User: Which surface of Arabidopsis thaliana SUV3, the mitochondrial RNA helicase DExH16, does this nanobody cover?

Target: LVEDILKVTGDDVEVHTYERLSPLVPLKVPVSSVSSIKTGDCLVTFSRKDIYAYKKTIERAGKHLCSVVYGSLPPETRTAQATRFNDETNDFDVLVASDAIGMGLNLNISRIIFSTLQKYDGSETRDLTVSEIKQIAGRAGRFQSKFPIGEVTCLHKEDLPLLHSSLKSPSPILERAGLFPTFDLLS

Nanobody: DVQLVESGGGLVQPGGSLRLSCAASGFTFDEYDVGWFRQAPGKEREFIGAIEWHGHDTWYAVSEKGRFTISRDNSKNTLYLQMNSLRPEDTAVYYCAAGQISDYLDFESDYWGQGTLVTVSS

A model of the two together, with the target as the first chain:
């Protein structure tokens, strides 16, 4: 679960150890039914109308209430929604969110569920990049939290191959400062 | 027939309080999100806030959150608006609406009430 990384700078060899603090487990089974939603789930979607539609669908099943987070919420509202999701004393134990969950919020997510691996980017509908998938999926689980092991899956079986291949793909981070390794969580 | 009937409007002094009610009939009330709007003379209809179908979550226009409280009682098919610390600027016709919340503060109304007048004046 922890992978050591060697980084060379100048004439000296320095060993830099990068620890994966929280394991991420890609699941083999989709969440095909509202009945499979659990406490600590975050359902990720990419339109605000879909966020409210999924929230309503989950809540009508009668087992969970949902907080919502997306980028255009006022910051005070976004913080209040996150705080309520993290609070174990209430029924708002599921999160429905956009990819904005990767930016600056402390969220105790047990399982990320992708509603789709496509998004509308303002001009076209496109697949999520490997980087986007990894960033969103990596929000599941936190070291020293109530969900130290994160899970990730999709609503639809058809999306699982892209999810799994994306999480295994090395990120080609060969840019201005040097080489950065990628973590592979499935080996 | 679908009906939304507001009541509780009237004349009130600045700084006072008023509670509006909206009685619903002719549709399945607890399947709808419900909300309050108001329209002052010569102005566009303005969203005040809404409460979700289950009654556990409310959304307010930011400027109104501290003075106004929305609640619903699904057993009575009734929506409420408690207004405190009223100001002359709150003078308006107040409308209830049933519909769906589809985005933060974006309320897609299916049904409207006829409105009740609130006048805040010395």
């Amino acid at each position: 679960l922890v992978e050591d990384i060697l980084k060379v700078t100048g004439d000296d060899v320095e060993v830099h150890t990068y620890e994966r603090l929280s394991p991420l487990v890609p699941l083999k089974v989709p969440v095909s039914s509202v009945s499979s939603i659990k406490t600590g789930d975050c359902l990720v979607t990419f339109s605000r109308k879909d966020i409210y539609a999924y929230k309503k669908t989950i809540e009508r099943a009668g087992k969970h209430l949902c907080s919502v987070v997306y980028g255009s919420l006022p910051p005070e509202t976004r913080t209040a929604q996150a705080t309520r999701f993290n609070d174990e004393t209430n029924d708002f134990d599921v999160l429905v969110a956009s990819d904005a969950i990767g930016m600056g919020l402390n969220l105790n997510i047990s399982r990320i569920i992708f509603s789709t691996l496509q998004k509308y980017d303002g001009s076209e509908t496109r697949d999520l990049t490997v980087s986007e998938i990894k960033q969103i999926a990596g929000r599941a689980g936190r070291f020293q939290s109530k969900f130290p092991i994160g899970e990730v899956t999709c609503l639809h079986k058809e999306d699982l191959p892209l999810l799994h291949s994306s999480l295994k793909s090395p990120s080609p981070i060969l840019e201005r400062a040097g080489l950065f390794p990628t973590f592979d969580l499935l080996s | 027939d679908v009906q939304l009937v507001e009541s509780g409007g009237g004349l009130v002094q600045p700084g006072g309080s008023l509670r509006l009610s909206c009685a619903a009939s002719g549709f399945t009330f607890d399947e709808y999100d419900v909300g309050w709007f108001r329209q002052a003379p010569g102005k566009e209809r303005e969203f005040i806030g809404a409460i979700e179908w289950h009654g556990h979550d409310t959304w307010y226009a930011v400027s109104e959150k501290g003075r106004f409280t929305i609640s619903r009682d699904n057993s009575k098919n009734t929506l409420y608006l408690q207004m405190n610390s009223l100001r002359p600027e709150d003078t308006a016709v107040y409308y209830c609406a049933a519909g769906q919340i589809s985005d933060y503060l974006d309320f897609e109304s299916d049904y409207w009430g006829q409105g009740t007048l609130v006048t805040v004046s010395s």

Reply: It covers a largely basic helical face, including target R48, K55, K56, E59 and R60, and the neighboring strand and loop from L65 to P74. Numbering is sequential along each chain, not an antibody scheme. Every structure here, and every gain, loss or tie, is computed rather than measured.

User: What does W53F/Y104F do as a first step?

Reply: It ranks far worse than the start, which remains the baseline. Binder W53 in CDR2 lies against target K56, E59 and R60, while Y104 in CDR3 touches target L73 and P74 and makes a backbone hydrogen bond to Y70. The variant has no reliable pose, and neither swap can be blamed alone.

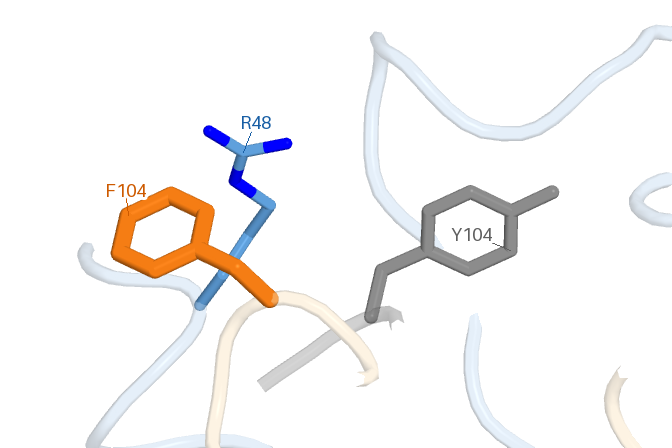
Y104F near target R48, with the old binder laid onto the new pose, the old side chain gray, the new one orange and the target blue. Here and below, any dashes link polar atoms that lie close in one sampled model; a bond that most other predictions lack is treated as absent in the text.

User: And H56F, in CDR2?

Reply: It scores far below the baseline. Binder H56 rests on target L65, but with phenylalanine the nanobody cannot be placed confidently. A more hydrophobic ring is apparently not what this spot needs.

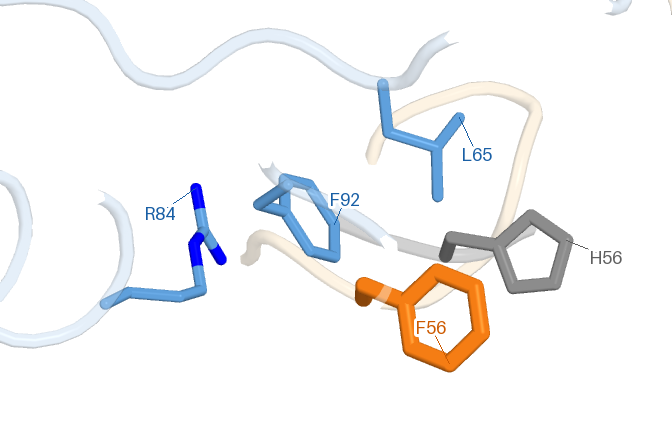
H56F with target L65, R84 and F92.

User: What about H56R?

Reply: It is predicted to bind far more tightly and becomes the baseline. Arginine keeps the contact with target L65, adds F92 and forms a salt bridge with D91. Its long, positively tipped side chain probably reaches a partner that neither ring can use.

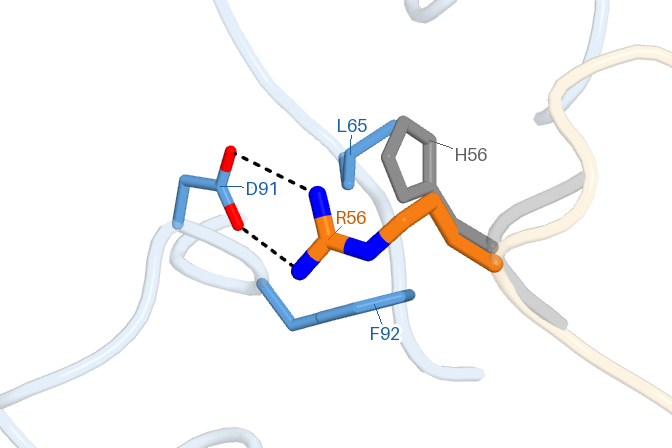
H56R with target L65, D91 and F92.

User: How does D57V fare next door?

Reply: It ranks about level and is not kept. Binder D57 forms salt bridges with target K55 and R84, whereas valine leans on R84 and F92. Other contacts change too, with binder H54 losing its hydrogen bond to target E59. New packing may offset the lost polar contacts.

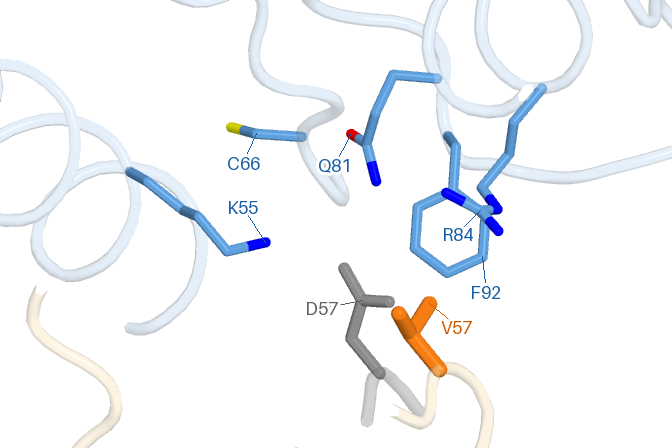
D57V with target K55, R84 and F92.

User: What happens with E31S, in CDR1?

Reply: This swap comes out far behind in the prediction. Binder E31 lies against target R60 and makes a backbone hydrogen bond to it, while serine leaves no dependable pose. Serine has the same backbone, so the missing negative charge may be the cause.

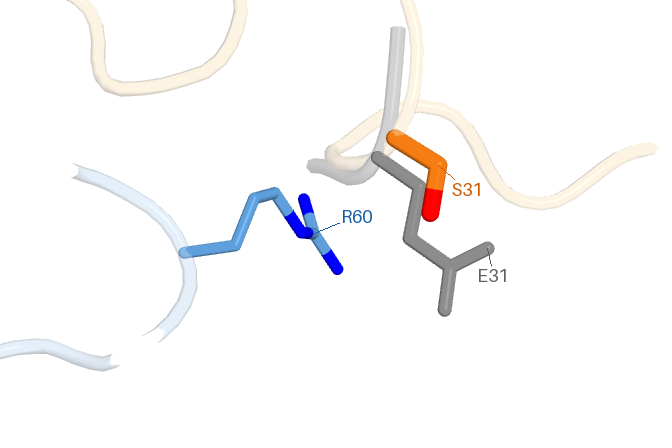
E31S with target R60.

User: And E52K, in CDR2?

Reply: It is expected to reduce affinity sharply. Binder E52 forms a salt bridge with target K55, though it also sits near the like-charged E59. Lysine yields no trustworthy pose, perhaps because it turns attraction to K55 into repulsion.

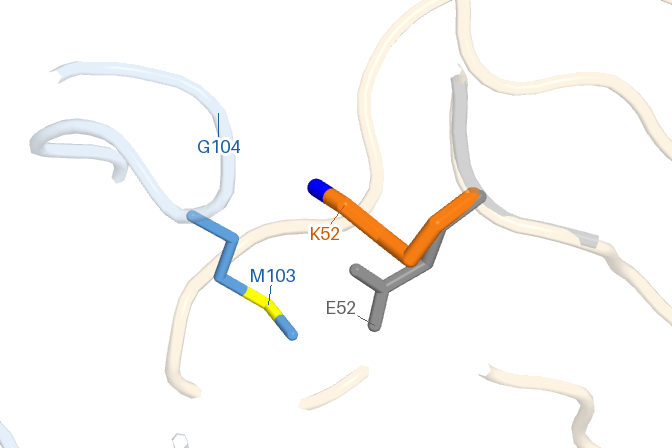
E52K with target M103 and G104, the old binder laid onto the new pose.

User: What does E52H do?

Reply: It also ranks far worse, so the baseline still carries only H56R. The complex is again uncertain. Histidine presumably gives up the salt bridge to target K55 without offering enough in return.

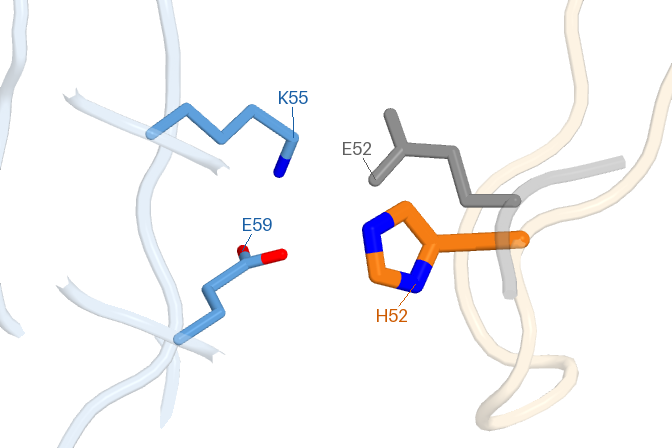
E52H with target K55 and E59.

User: And E52Y?

Reply: This one scores above the baseline and is carried forward. The tyrosine settles against target K55 and K56. Like the other two swaps here, it removes an acid near target E59, but its larger, neutral ring may better repay the lost salt bridge by covering the lysines' hydrocarbon stems. The pose also shifts: binder I101 gains a backbone hydrogen bond to target K56, and binder D33 loses its salt bridge there.

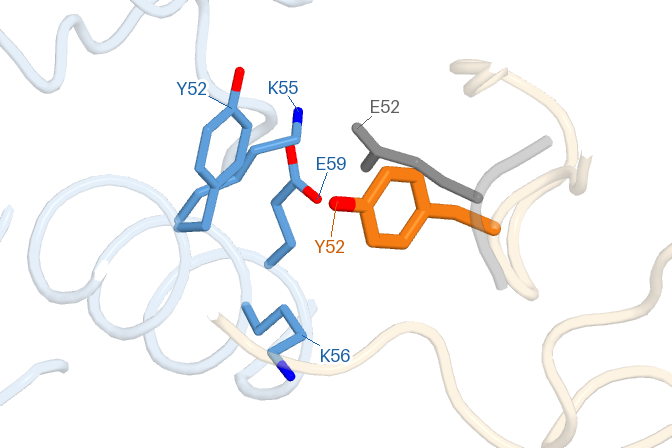
Binder E52Y with target Y52, K55, K56 and E59.

User: How about I101F, in CDR3?

Reply: It is predicted to bind more weakly and is dropped. The position trades its backbone hydrogen bond to target K56 for contact with target Y52. As the pose moves, binder Y52 leaves target K56 and binder R56 leaves target F92. The contacts gained, including new CDR1 backbone hydrogen bonds, seem not to compensate.

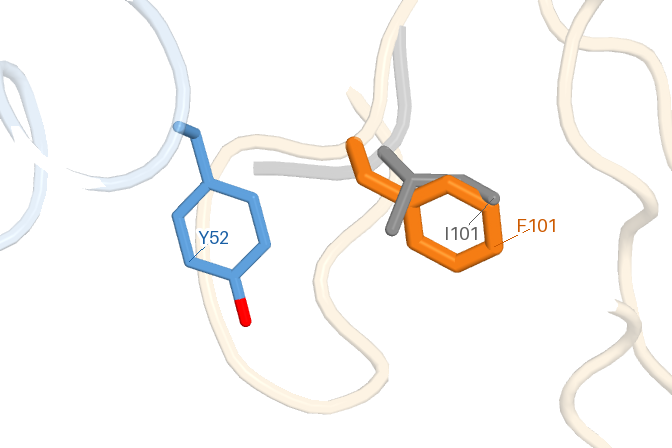
I101F with target Y52, the old binder laid onto the new pose.

User: Back in CDR1, what does E31D do?

Reply: The ranking is about unchanged, and E31 stays. Aspartate preserves the backbone hydrogen bond to target R60. Set beside serine, this suggests that charge matters more here than length.

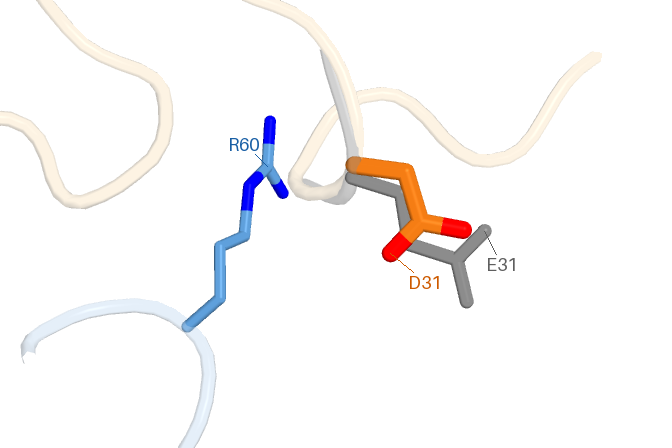
E31D with target R60.

User: What comes of I101H?

Reply: It comes out ahead in the prediction, joining E52Y and H56R in the baseline. Histidine loses the backbone hydrogen bond to target K56 and has no consistent target contact of its own. In the shifted pose, binder Q100 takes up a backbone hydrogen bond to K56, and binder D103 gains a salt bridge with target R48 and contact with target Y52, though some packing is lost elsewhere. The benefit is probably indirect, and the contacts do not show why histidine brings it about.

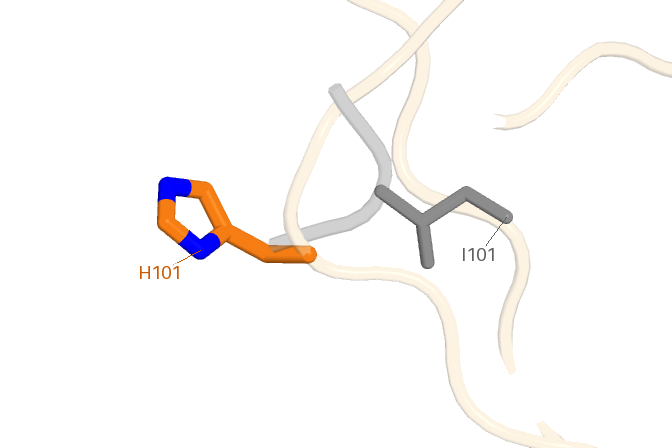
I101H, with no target residue close enough to be drawn.

User: And D57T?

Reply: That step scores far below the baseline. Binder D57 pairs with target K55 and R84 and touches F92. Threonine instead meets target I5, and binder R56 pairs with target E3, suggesting a rearranged interface. Lost charge alone is a doubtful explanation, since valine is tolerated here, although on an earlier baseline.

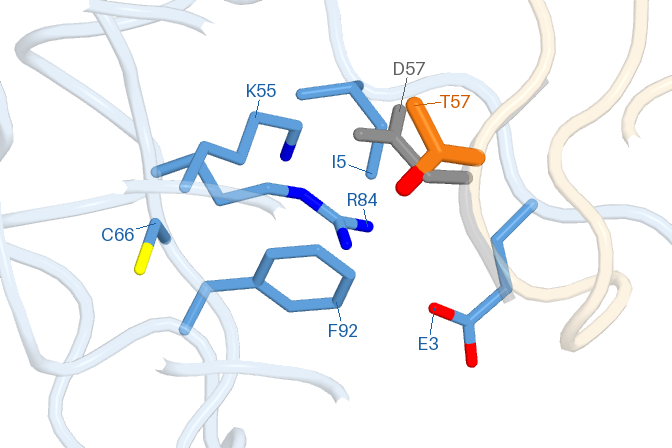
D57T with target E3, I5, K55, R84 and F92.

User: What about L105N, in CDR3?

Reply: It roughly ties, so leucine stays. Binder L105 nestles among target R48, Y70, L73 and P74, while asparagine holds no steady contact. Gains elsewhere, including a salt bridge from binder D33 to target K56, may balance the losses.

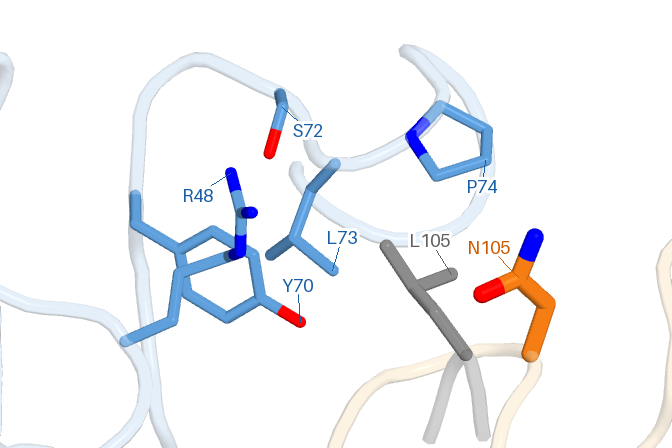
L105N with target R48, Y70, L73 and P74.

User: How does W53Y fare?

Reply: Predicted binding is far weaker, and the swap is not kept. Binder W53 lies across target E59 and R60, and tyrosine gives no convincing pose. The broad tryptophan ring may be needed, which would also fit W53F/Y104F.

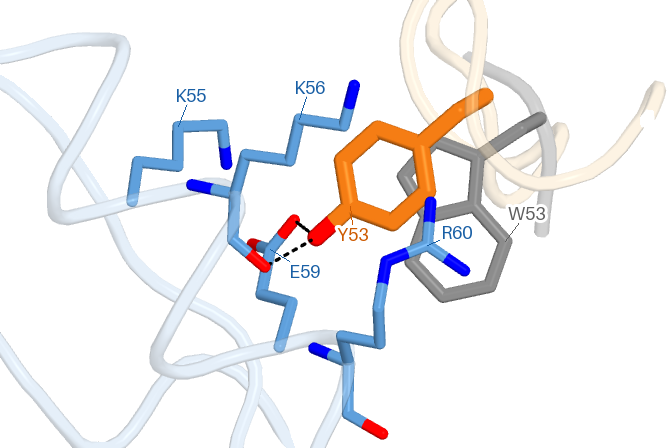
W53Y with target K55, K56, E59 and R60.

User: Which design ranks best overall?

Reply: E52Y/H56R/I101H, which ranks far better than the start and has a confidently predicted interface.

Sequence: DVQLVESGGGLVQPGGSLRLSCAASGFTFDEYDVGWFRQAPGKEREFIGAIYWHGRDTWYAVSEKGRFTISRDNSKNTLYLQMNSLRPEDTAVYYCAAGQHSDYLDFESDYWGQGTLVTVSS

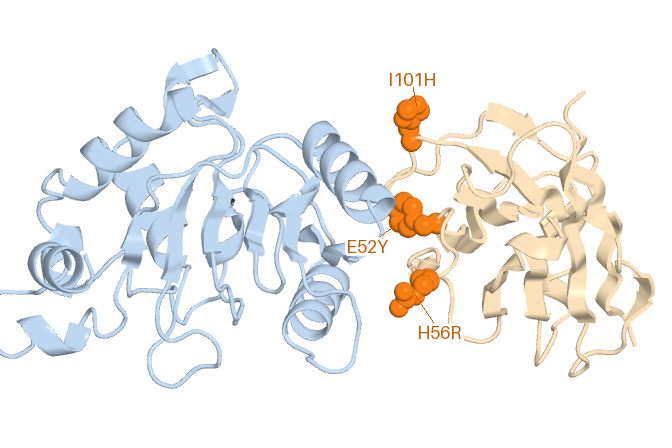
The whole complex, with the target pale blue, the binder pale orange and the E52Y/H56R/I101H side chains as orange spheres.

User: So what does this target want from a binder?

Reply: In CDR2, the predictions favor tyrosine at 52 against target K55, tryptophan at 53 across target E59 and R60, and arginine at 56 reaching target D91. Binder D57 pairs with target K55 and R84, though valine ties on an earlier baseline. In CDR1, either acid suits position 31.

In CDR3, they favor histidine at 101, apparently for its effect on the pose. Binder D103 pairs with target R48 and binder Y104 contacts target Y52, V68, L73 and Q81, but neither is tested alone. Position 105 accepts leucine or asparagine.

The predictions argue against serine at binder position 31, lysine or histidine at 52, tyrosine at 53, threonine at 57, and phenylalanine at 56 or 101.